Side-chain swaps in a minibinder against a HicB family antitoxin

A phenylalanine on a strand marks this site on the target, a type II toxin-antitoxin system HicB family antitoxin from an Armatimonadota bacterium. Acidic residues and a histidine-bearing helix also line the site. All structures and binding outcomes described here are computed, and none is measured in a laboratory.

Target sequence: MTFTVVLVREEDGGYSVSVPALPGCFTQGDDLPEALRNSIEAIECHLESLHGHGDPIPSDVESCSVDVRHTREAVIYKVAVGAAQPKEVAVA

Starting 93-residue minibinder: SDSLEEFFEIVMNKIMKVPDEEIREILKIILKEFYEEFEELRKESGKEKVSYEEYKELYRIFYKKLKKKLKNKKEAINLLMKGFNLIGVRFIQ

Backbone model:
């Protein structure tokens, strides 16, 4: 299954990651590869928590809003959980 | 229920398995600080849950603190950031 992840460049370097379909699922990394690896782990942890509590697993979003007022770079990826490496998608 | 304390204990138990004593102590201190700040946000809102924007800002602050304290100890940083996400699953509106 796949989830959209939003990576925003921080002023002190690195990227902050949010997952629009999974509120409360955040991570960060010092560069894009690290942030993407960390996002897969964070999503897996979040899904394990939902499953362990009998909560429904949400589907990925079809669209999302990205606030770029305080960053010089935002990147959007779709990541496959527990299988494939992330693929880059077009920035909206 | 004291489900927030339950998640704090889960994360603390994971920290106690970290072999490096200095790293363990840093993680314990930061987890405790995060828990206290998170509870303060809940009190200010008058609700059991914290807003998405408040939590996102708290998460960013503590990520920066972890990076400053632990620098290149990425496994330790990631352990605690995953712990913060466990809290977020249950206590964000």
């Amino acid at each position: 299954m796949t989830f959209t992840v939003v990576l925003v460049r921080e002023e002190d370097g690195g990227y902050s990651v949010s997952v629009p379909a999974l509120p409360g699922c955040f991570t960060q990394g010092d560069d894009l590869p690290e942030a993407l690896r960390n996002s897969i782990e964070a999503i897996e942890c979040h899904l394990e928590s939902l499953h362990g509590h009998g909560d429904p697993i949400p589907s990925d979003v079809e669209s999302c809003s990205v606030d770029v007022r305080h960053t010089r770079e935002a990147v959007i990826y779709k990541v496959a959980v527990g299988a494939a490496q992330p693929k880059e998608v077009a920035v909206a | 229920s004291d489900s927030l304390e339950e998640f704090f204990e889960i994360v603390m138990n994971k920290i106690m398995k970290v072999p490096d004593e200095e790293i363990r102590e840093i993680l314990k201190i930061i987890l405790k600080e995060f828990y206290e700040e998170f509870e303060e946000l809940r009190k200010e809102s008058g609700k059991e849950k914290v807003s998405y924007e408040e939590y996102k800002e708290l998460y960013r602050i503590f990520y920066k603190k972890l990076k400053k304290k632990l620098k290149n100890k990425k496994e330790a940083i990631n352990l605690l950031m995953k712990g913060f996400n466990l809290i977020g699953v249950r206590f964000i509106q």

The binder's third helix gathers Tyr52, Tyr55, Lys56 and Tyr59 around target Phe26, while its fourth follows the target from Glu34 to Asp55. Each candidate is made from, and compared with, the best design so far, called the template.

1. Y63I/K74G/R90N decreases predicted affinity. In the template, Tyr63 rests on target Gln28, Lys74 pairs with target Glu34, and Arg90 bonds to the target's Ser49 backbone, His53 and Asp55. The candidate cannot be placed reliably. Losing the charge pairs may matter, but no single swap can be blamed.

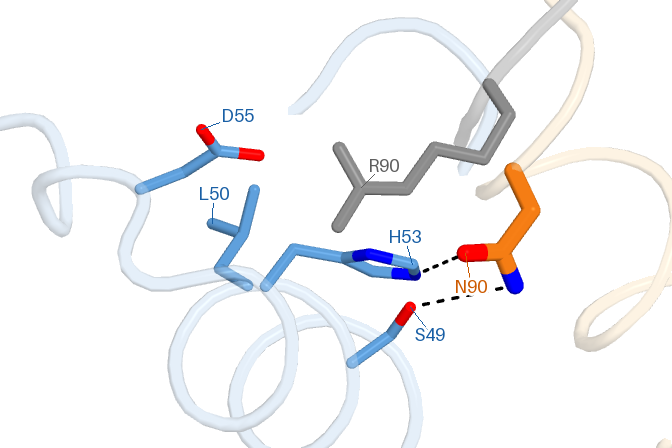
R90N is shown with the old side chain gray, the new one orange, and target Ser49, Leu50, His53 and Asp55 blue. In every panel, a dashed line is a polar contact in that particular model; some don't hold up in repeat predictions, and the text doesn't count them.

2. With R60Y, the modelled interaction gets stronger. This third-helix position trades a salt bridge to target Glu10 for packing against target Ser16 and Phe26 and hydrogen bonds to the Val17 and Thr27 backbone. These gains appear to outweigh the additional loss of binder Arg90's hydrogen bonds to target Ser49 and His53. Tyr60 enters the template.

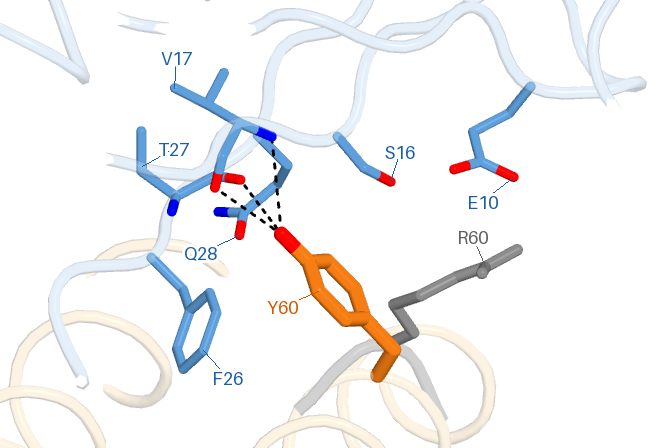
R60Y is shown with target Glu10, Ser16, Val17, Phe26 and Thr27.

3. S1Q/D2E leaves predicted affinity about the same. Binder residue 1 makes no lasting contact in either form, and Glu2 keeps Asp2's hydrogen bond to target His53 while adding some packing there. Neither swap is kept.

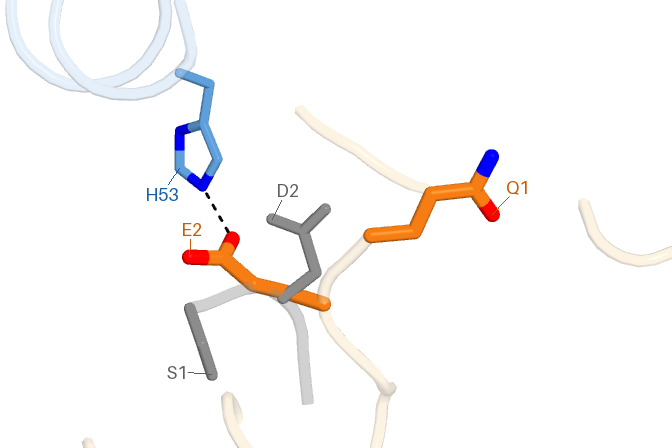
S1Q/D2E is shown with target His53.

4. N78R increases predicted affinity. Asn78, on the binder's fourth helix, only grazes target Gln28 and Asn38. Arginine lies against Asn38, hydrogen-bonds to it and forms a salt bridge with target Glu41, so its length and charge probably suit this acidic helix. The swap is carried forward.

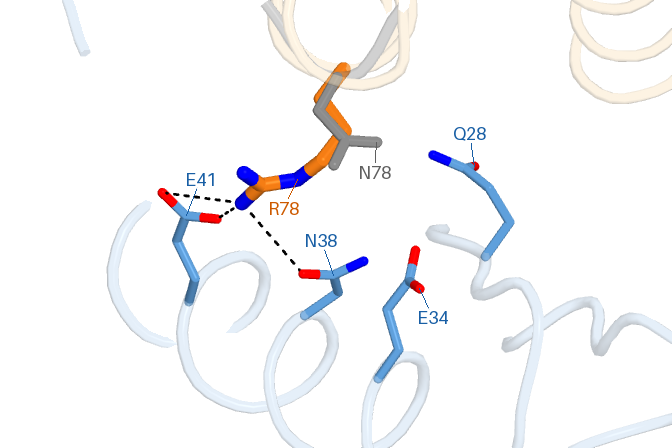
N78R appears with target Gln28, Glu34, Asn38 and Glu41.

5. K56F makes the modelled interaction much weaker. Binder Lys56 lies against target Phe26, whereas the phenylalanine candidate has no dependable bound arrangement, so its contacts cannot explain the loss.

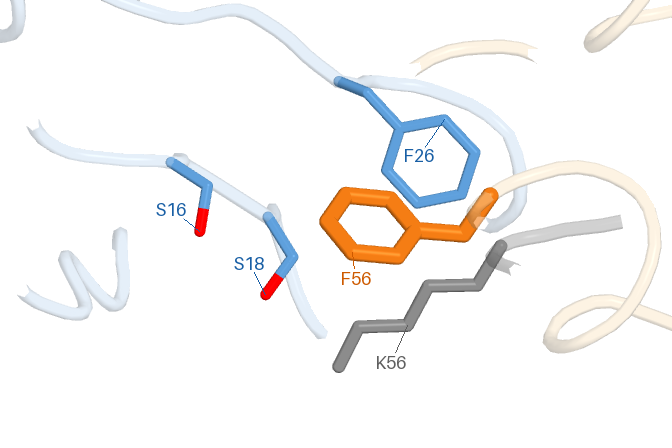
K56F is shown with target Ser16, Ser18 and Phe26.

6. Y60E decreases predicted affinity. Glutamate holds no stable contact, giving up the tyrosine's packing on target Ser16 and Phe26 and its backbone hydrogen bonds. A negative charge may also be unwelcome near target Glu10.

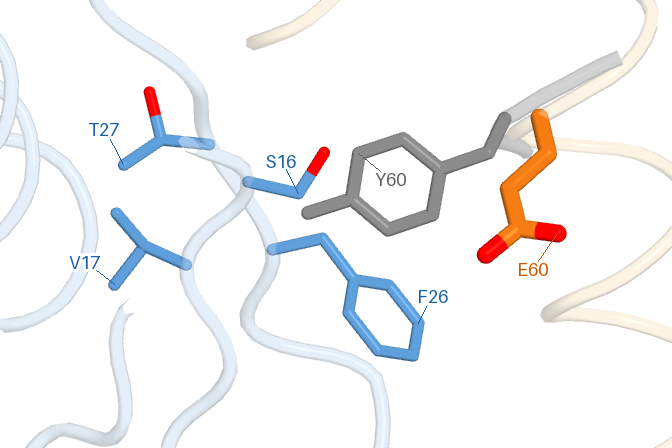
Y60E appears with target Ser16, Val17, Phe26 and Thr27.

7. After R90P, predicted affinity decreases sharply. Binder Arg90 leans on target His53 and pairs with target Asp55, and the proline candidate yields no trustworthy placement. Proline removes the charge and may also distort the end of the fourth helix.

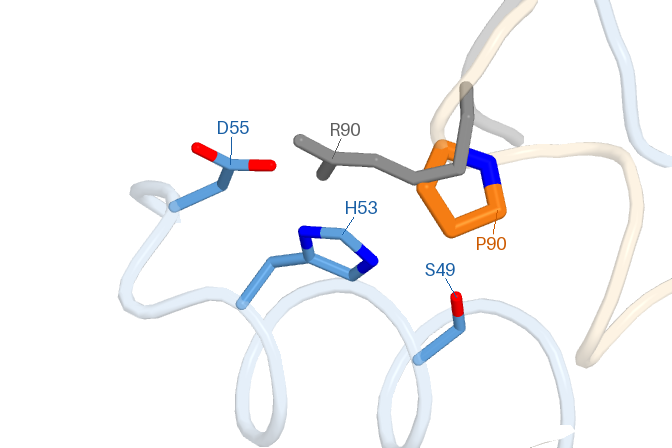
R90P is shown with target Ser49, His53 and Asp55.

8. N85S gives a weaker modelled interaction. Binder Asn85 hydrogen-bonds to the backbone of target Phe26, while the shorter serine bonds to that of Gly24. The original bond seems the more useful, since new packing of binder Leu86 on target Cys45 does not compensate.

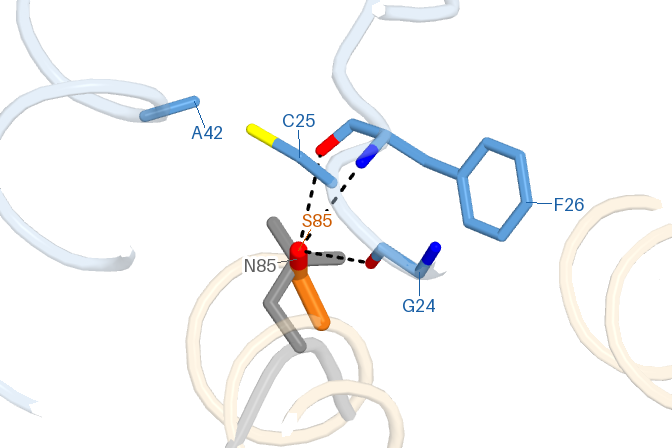
N85S appears with target Gly24, Cys25, Phe26 and Ala42.

9. G88K/R90N/I92Y decreases predicted affinity. Lys88, replacing a glycine that skims target Pro23 and Gly24, takes over the salt bridge to target Asp55. However, Asn90 makes no steady contact, Tyr92 loses the isoleucine's hold on Pro23, and binder Arg78 loses its hydrogen bond to target Asn38. Moving the charge pair appears insufficient in this combination.

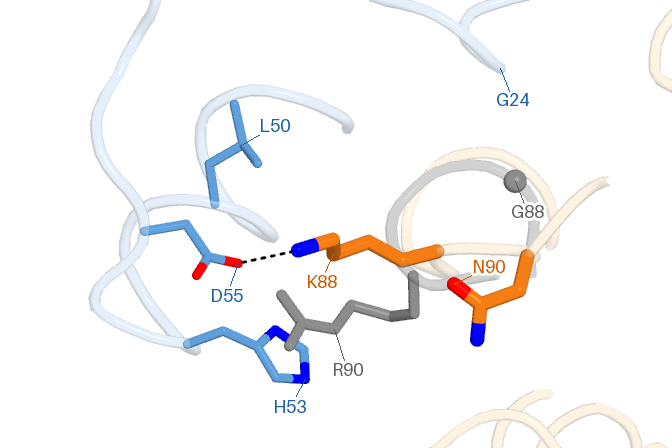
G88K/R90N is shown with target Gly24, Leu50, His53 and Asp55.

10. With Y63H, the modelled interaction gets weaker. Histidine keeps the packing on target Gln28 and adds a hydrogen bond to it, but binder Tyr59 loses its own bond to Gln28, and binder Tyr60 its bond to the target's Thr27 backbone. The local gain may come at the neighbours' expense.

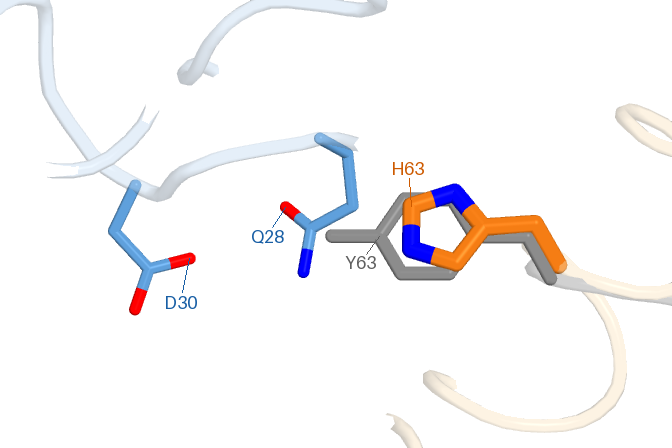
Y63H appears with target Gln28 and Asp30.

11. Y55A/Y60K/Y63R increases predicted affinity greatly. Binder Ala55 still touches target Phe26, and Lys60 retains only the packing on target Ser16. Where Tyr63 simply rested on target Gln28, Arg63 also hydrogen-bonds to it, lies against target Glu10 and pairs with Asp12. Binder Lys67 shifts from target Asp12 to Asp30, and binder Phe7 and Met81 gain packing, although Tyr59 loses its hydrogen bonds. Added positive charge plausibly suits this acidic patch, but no swap is isolated. All three enter the template.

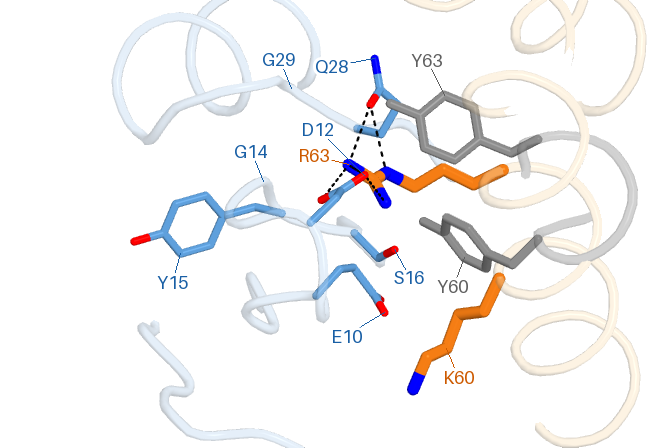
Y60K/Y63R is shown with target Glu10, Asp12, Ser16 and Gln28.

12. Y59F makes the modelled interaction much weaker. Either ring sits against target Phe26, and the only contact lost is binder Arg63's packing on target Glu10. The contacts do not explain so large an effect from removing a hydroxyl.

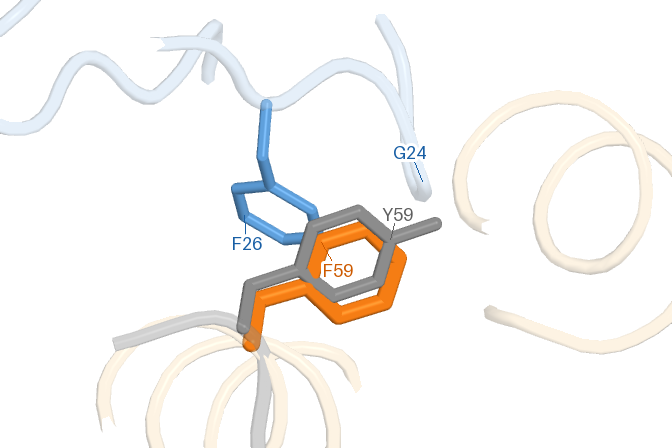
Y59F appears with target Gly24 and Phe26.

13. With K56F/Y59F/R90P, predicted affinity decreases steeply. Both new rings keep contact with target Phe26, Phe56 extending to target Ser16, Val17 and Ser18, and Phe59 to Thr27. Pro90 gives up target His53 and Asp55. The loss cannot be pinned on proline, because Y59F alone is also very costly on this template.

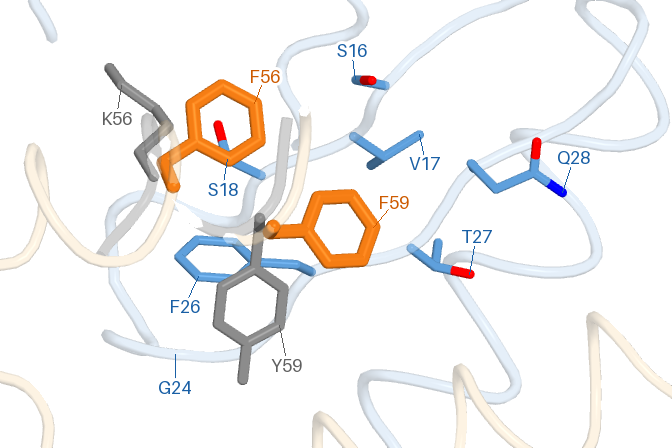
K56F/Y59F is shown with target Ser16, Val17, Ser18, Phe26 and Thr27.

14. K56F alone, on the present template, makes the modelled interaction weaker. The ring covers target Val8, Ser16, Val17 and Ser18 as well as the lysine's partner Phe26, and binder Tyr59 gains hydrogen bonds to the target backbone, while binder Met81 leaves target Thr27. Broader contact brings no benefit, perhaps because lysine's charge is useful against an acidic target.

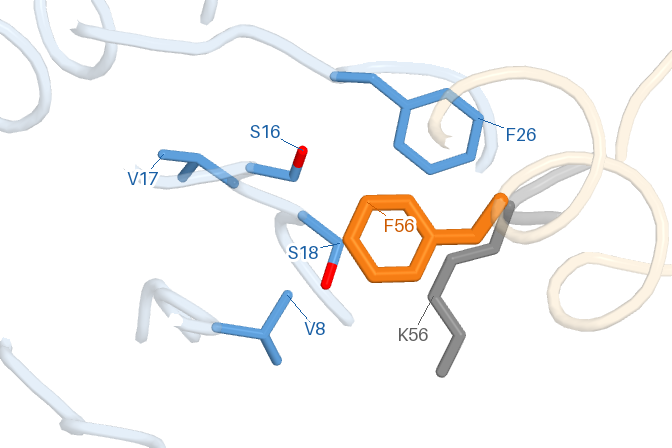
K56F appears with target Val8, Ser16, Val17, Ser18 and Phe26.

15. K60N/R63T decreases predicted affinity. Asn60 hardly reaches target Ser16, and Thr63 keeps only the packing on target Gln28, losing the hydrogen bond there and the contacts with Glu10 and Asp12. Binder Lys67 picks up Asp12 without making up the deficit. This fits a preference for long, positive side chains, though the two swaps are not separated.

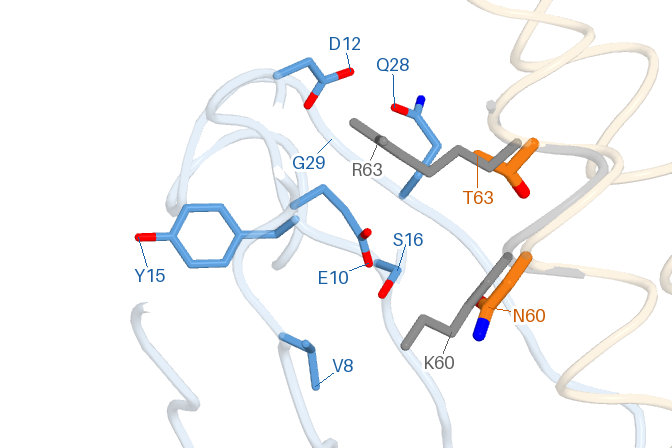
K60N/R63T is shown with target Glu10, Asp12, Ser16 and Gln28.

16. Y52D/I92V makes the modelled interaction stronger. Asp52 gives up the tyrosine's contact with target Phe26, stays against Pro23 and gains a hydrogen bond to the Gly24 backbone. Val92 touches target Pro23 and Gly24 as isoleucine does, and binder Val89 now reaches target Leu50. The new bond may contribute, but either swap could be responsible. Both are carried forward.

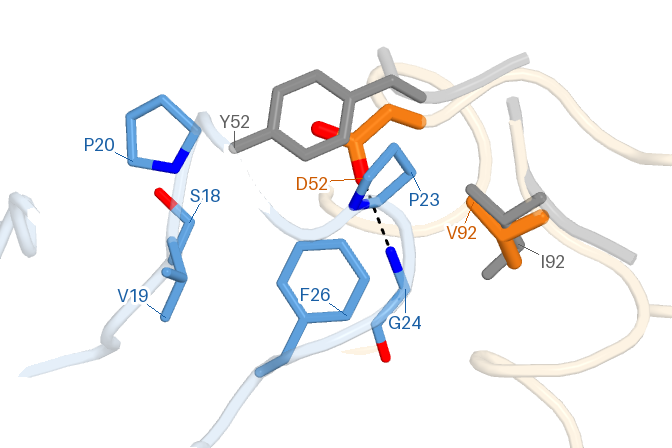
Y52D/I92V appears with target Pro23, Gly24 and Phe26.

17. A55D decreases predicted affinity greatly. Binder Ala55 sits against target Phe26, and with aspartate no reliable complex emerges. Both tyrosine and alanine are accommodated here, so the likely problem is a charge pressed against a nonpolar ring.

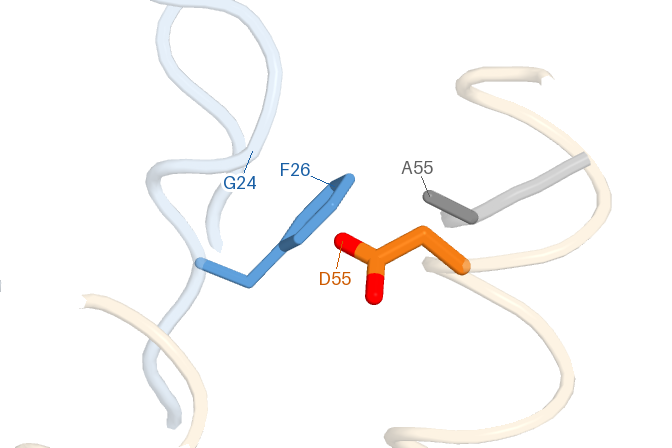
Binder swap A55D is shown with target Gly24 and Phe26.

18. Y59F, repeated on the newer template, leaves predicted affinity essentially unchanged. Phenylalanine keeps the packing on target Phe26 and adds Thr27. The contrast with candidate 12 suggests that the hydroxyl's value depends on the surrounding sequence. The template keeps Tyr59.

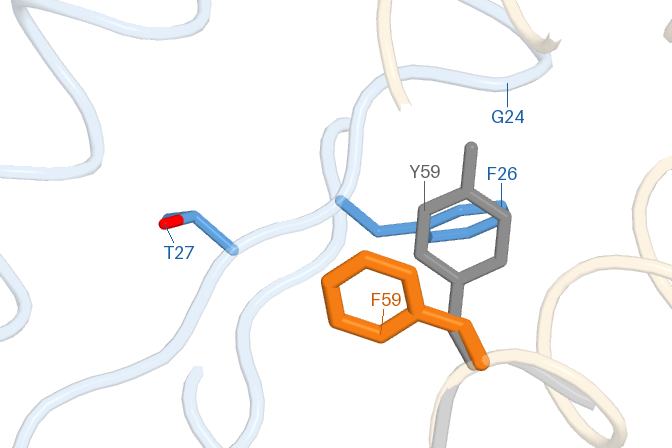
Y59F appears with target Gly24, Phe26 and Thr27.

The best design overall is candidate 16, which differs from the start by Y52D/Y55A/R60K/Y63R/N78R/I92V. Its predicted affinity is far higher than the starting design's, and its interface is modelled with confidence.

Final sequence: SDSLEEFFEIVMNKIMKVPDEEIREILKIILKEFYEEFEELRKESGKEKVSDEEAKELYKIFRKKLKKKLKNKKEAIRLLMKGFNLIGVRFVQ

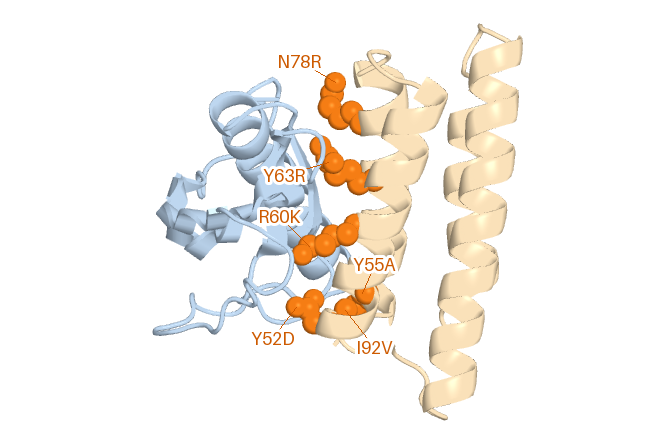
The final complex is shown with the target pale blue, the binder pale orange, and side chains that differ from the start as orange spheres.

The predictions favor a binder that surrounds target Phe26 with nonpolar surface, supplied by Ala55, the stem of Lys56 and a ring at position 59, where tyrosine is the safer choice. Short polar side chains hold the nearby target backbone, with binder Asn85 bonding to Phe26 and binder Asp52 to Gly24. Compact hydrophobic residues complete the packing: binder Val89 against target His46, Ser49 and Leu50, and binder Val92 against target Pro23 and Gly24.

Around this centre, the predictions favor long, positive side chains. Binder Arg63 meets target Asp12, Lys67 and Lys74 cover the target's Asp30 and Glu34 patch, Arg78 and Lys82 share target Glu41, and Arg90 engages target His53 and Asp55. At binder position 60, tyrosine improves on arginine, while lysine is supported only in combination with Ala55 and Arg63.

The predictions disfavor acidic residues at binder positions 55 and 60, phenylalanine at 56, histidine at 63, serine at 85 and proline at 90. Every candidate that replaces Arg90 has a weaker modelled interaction, and extra contact alone does not assure higher predicted affinity.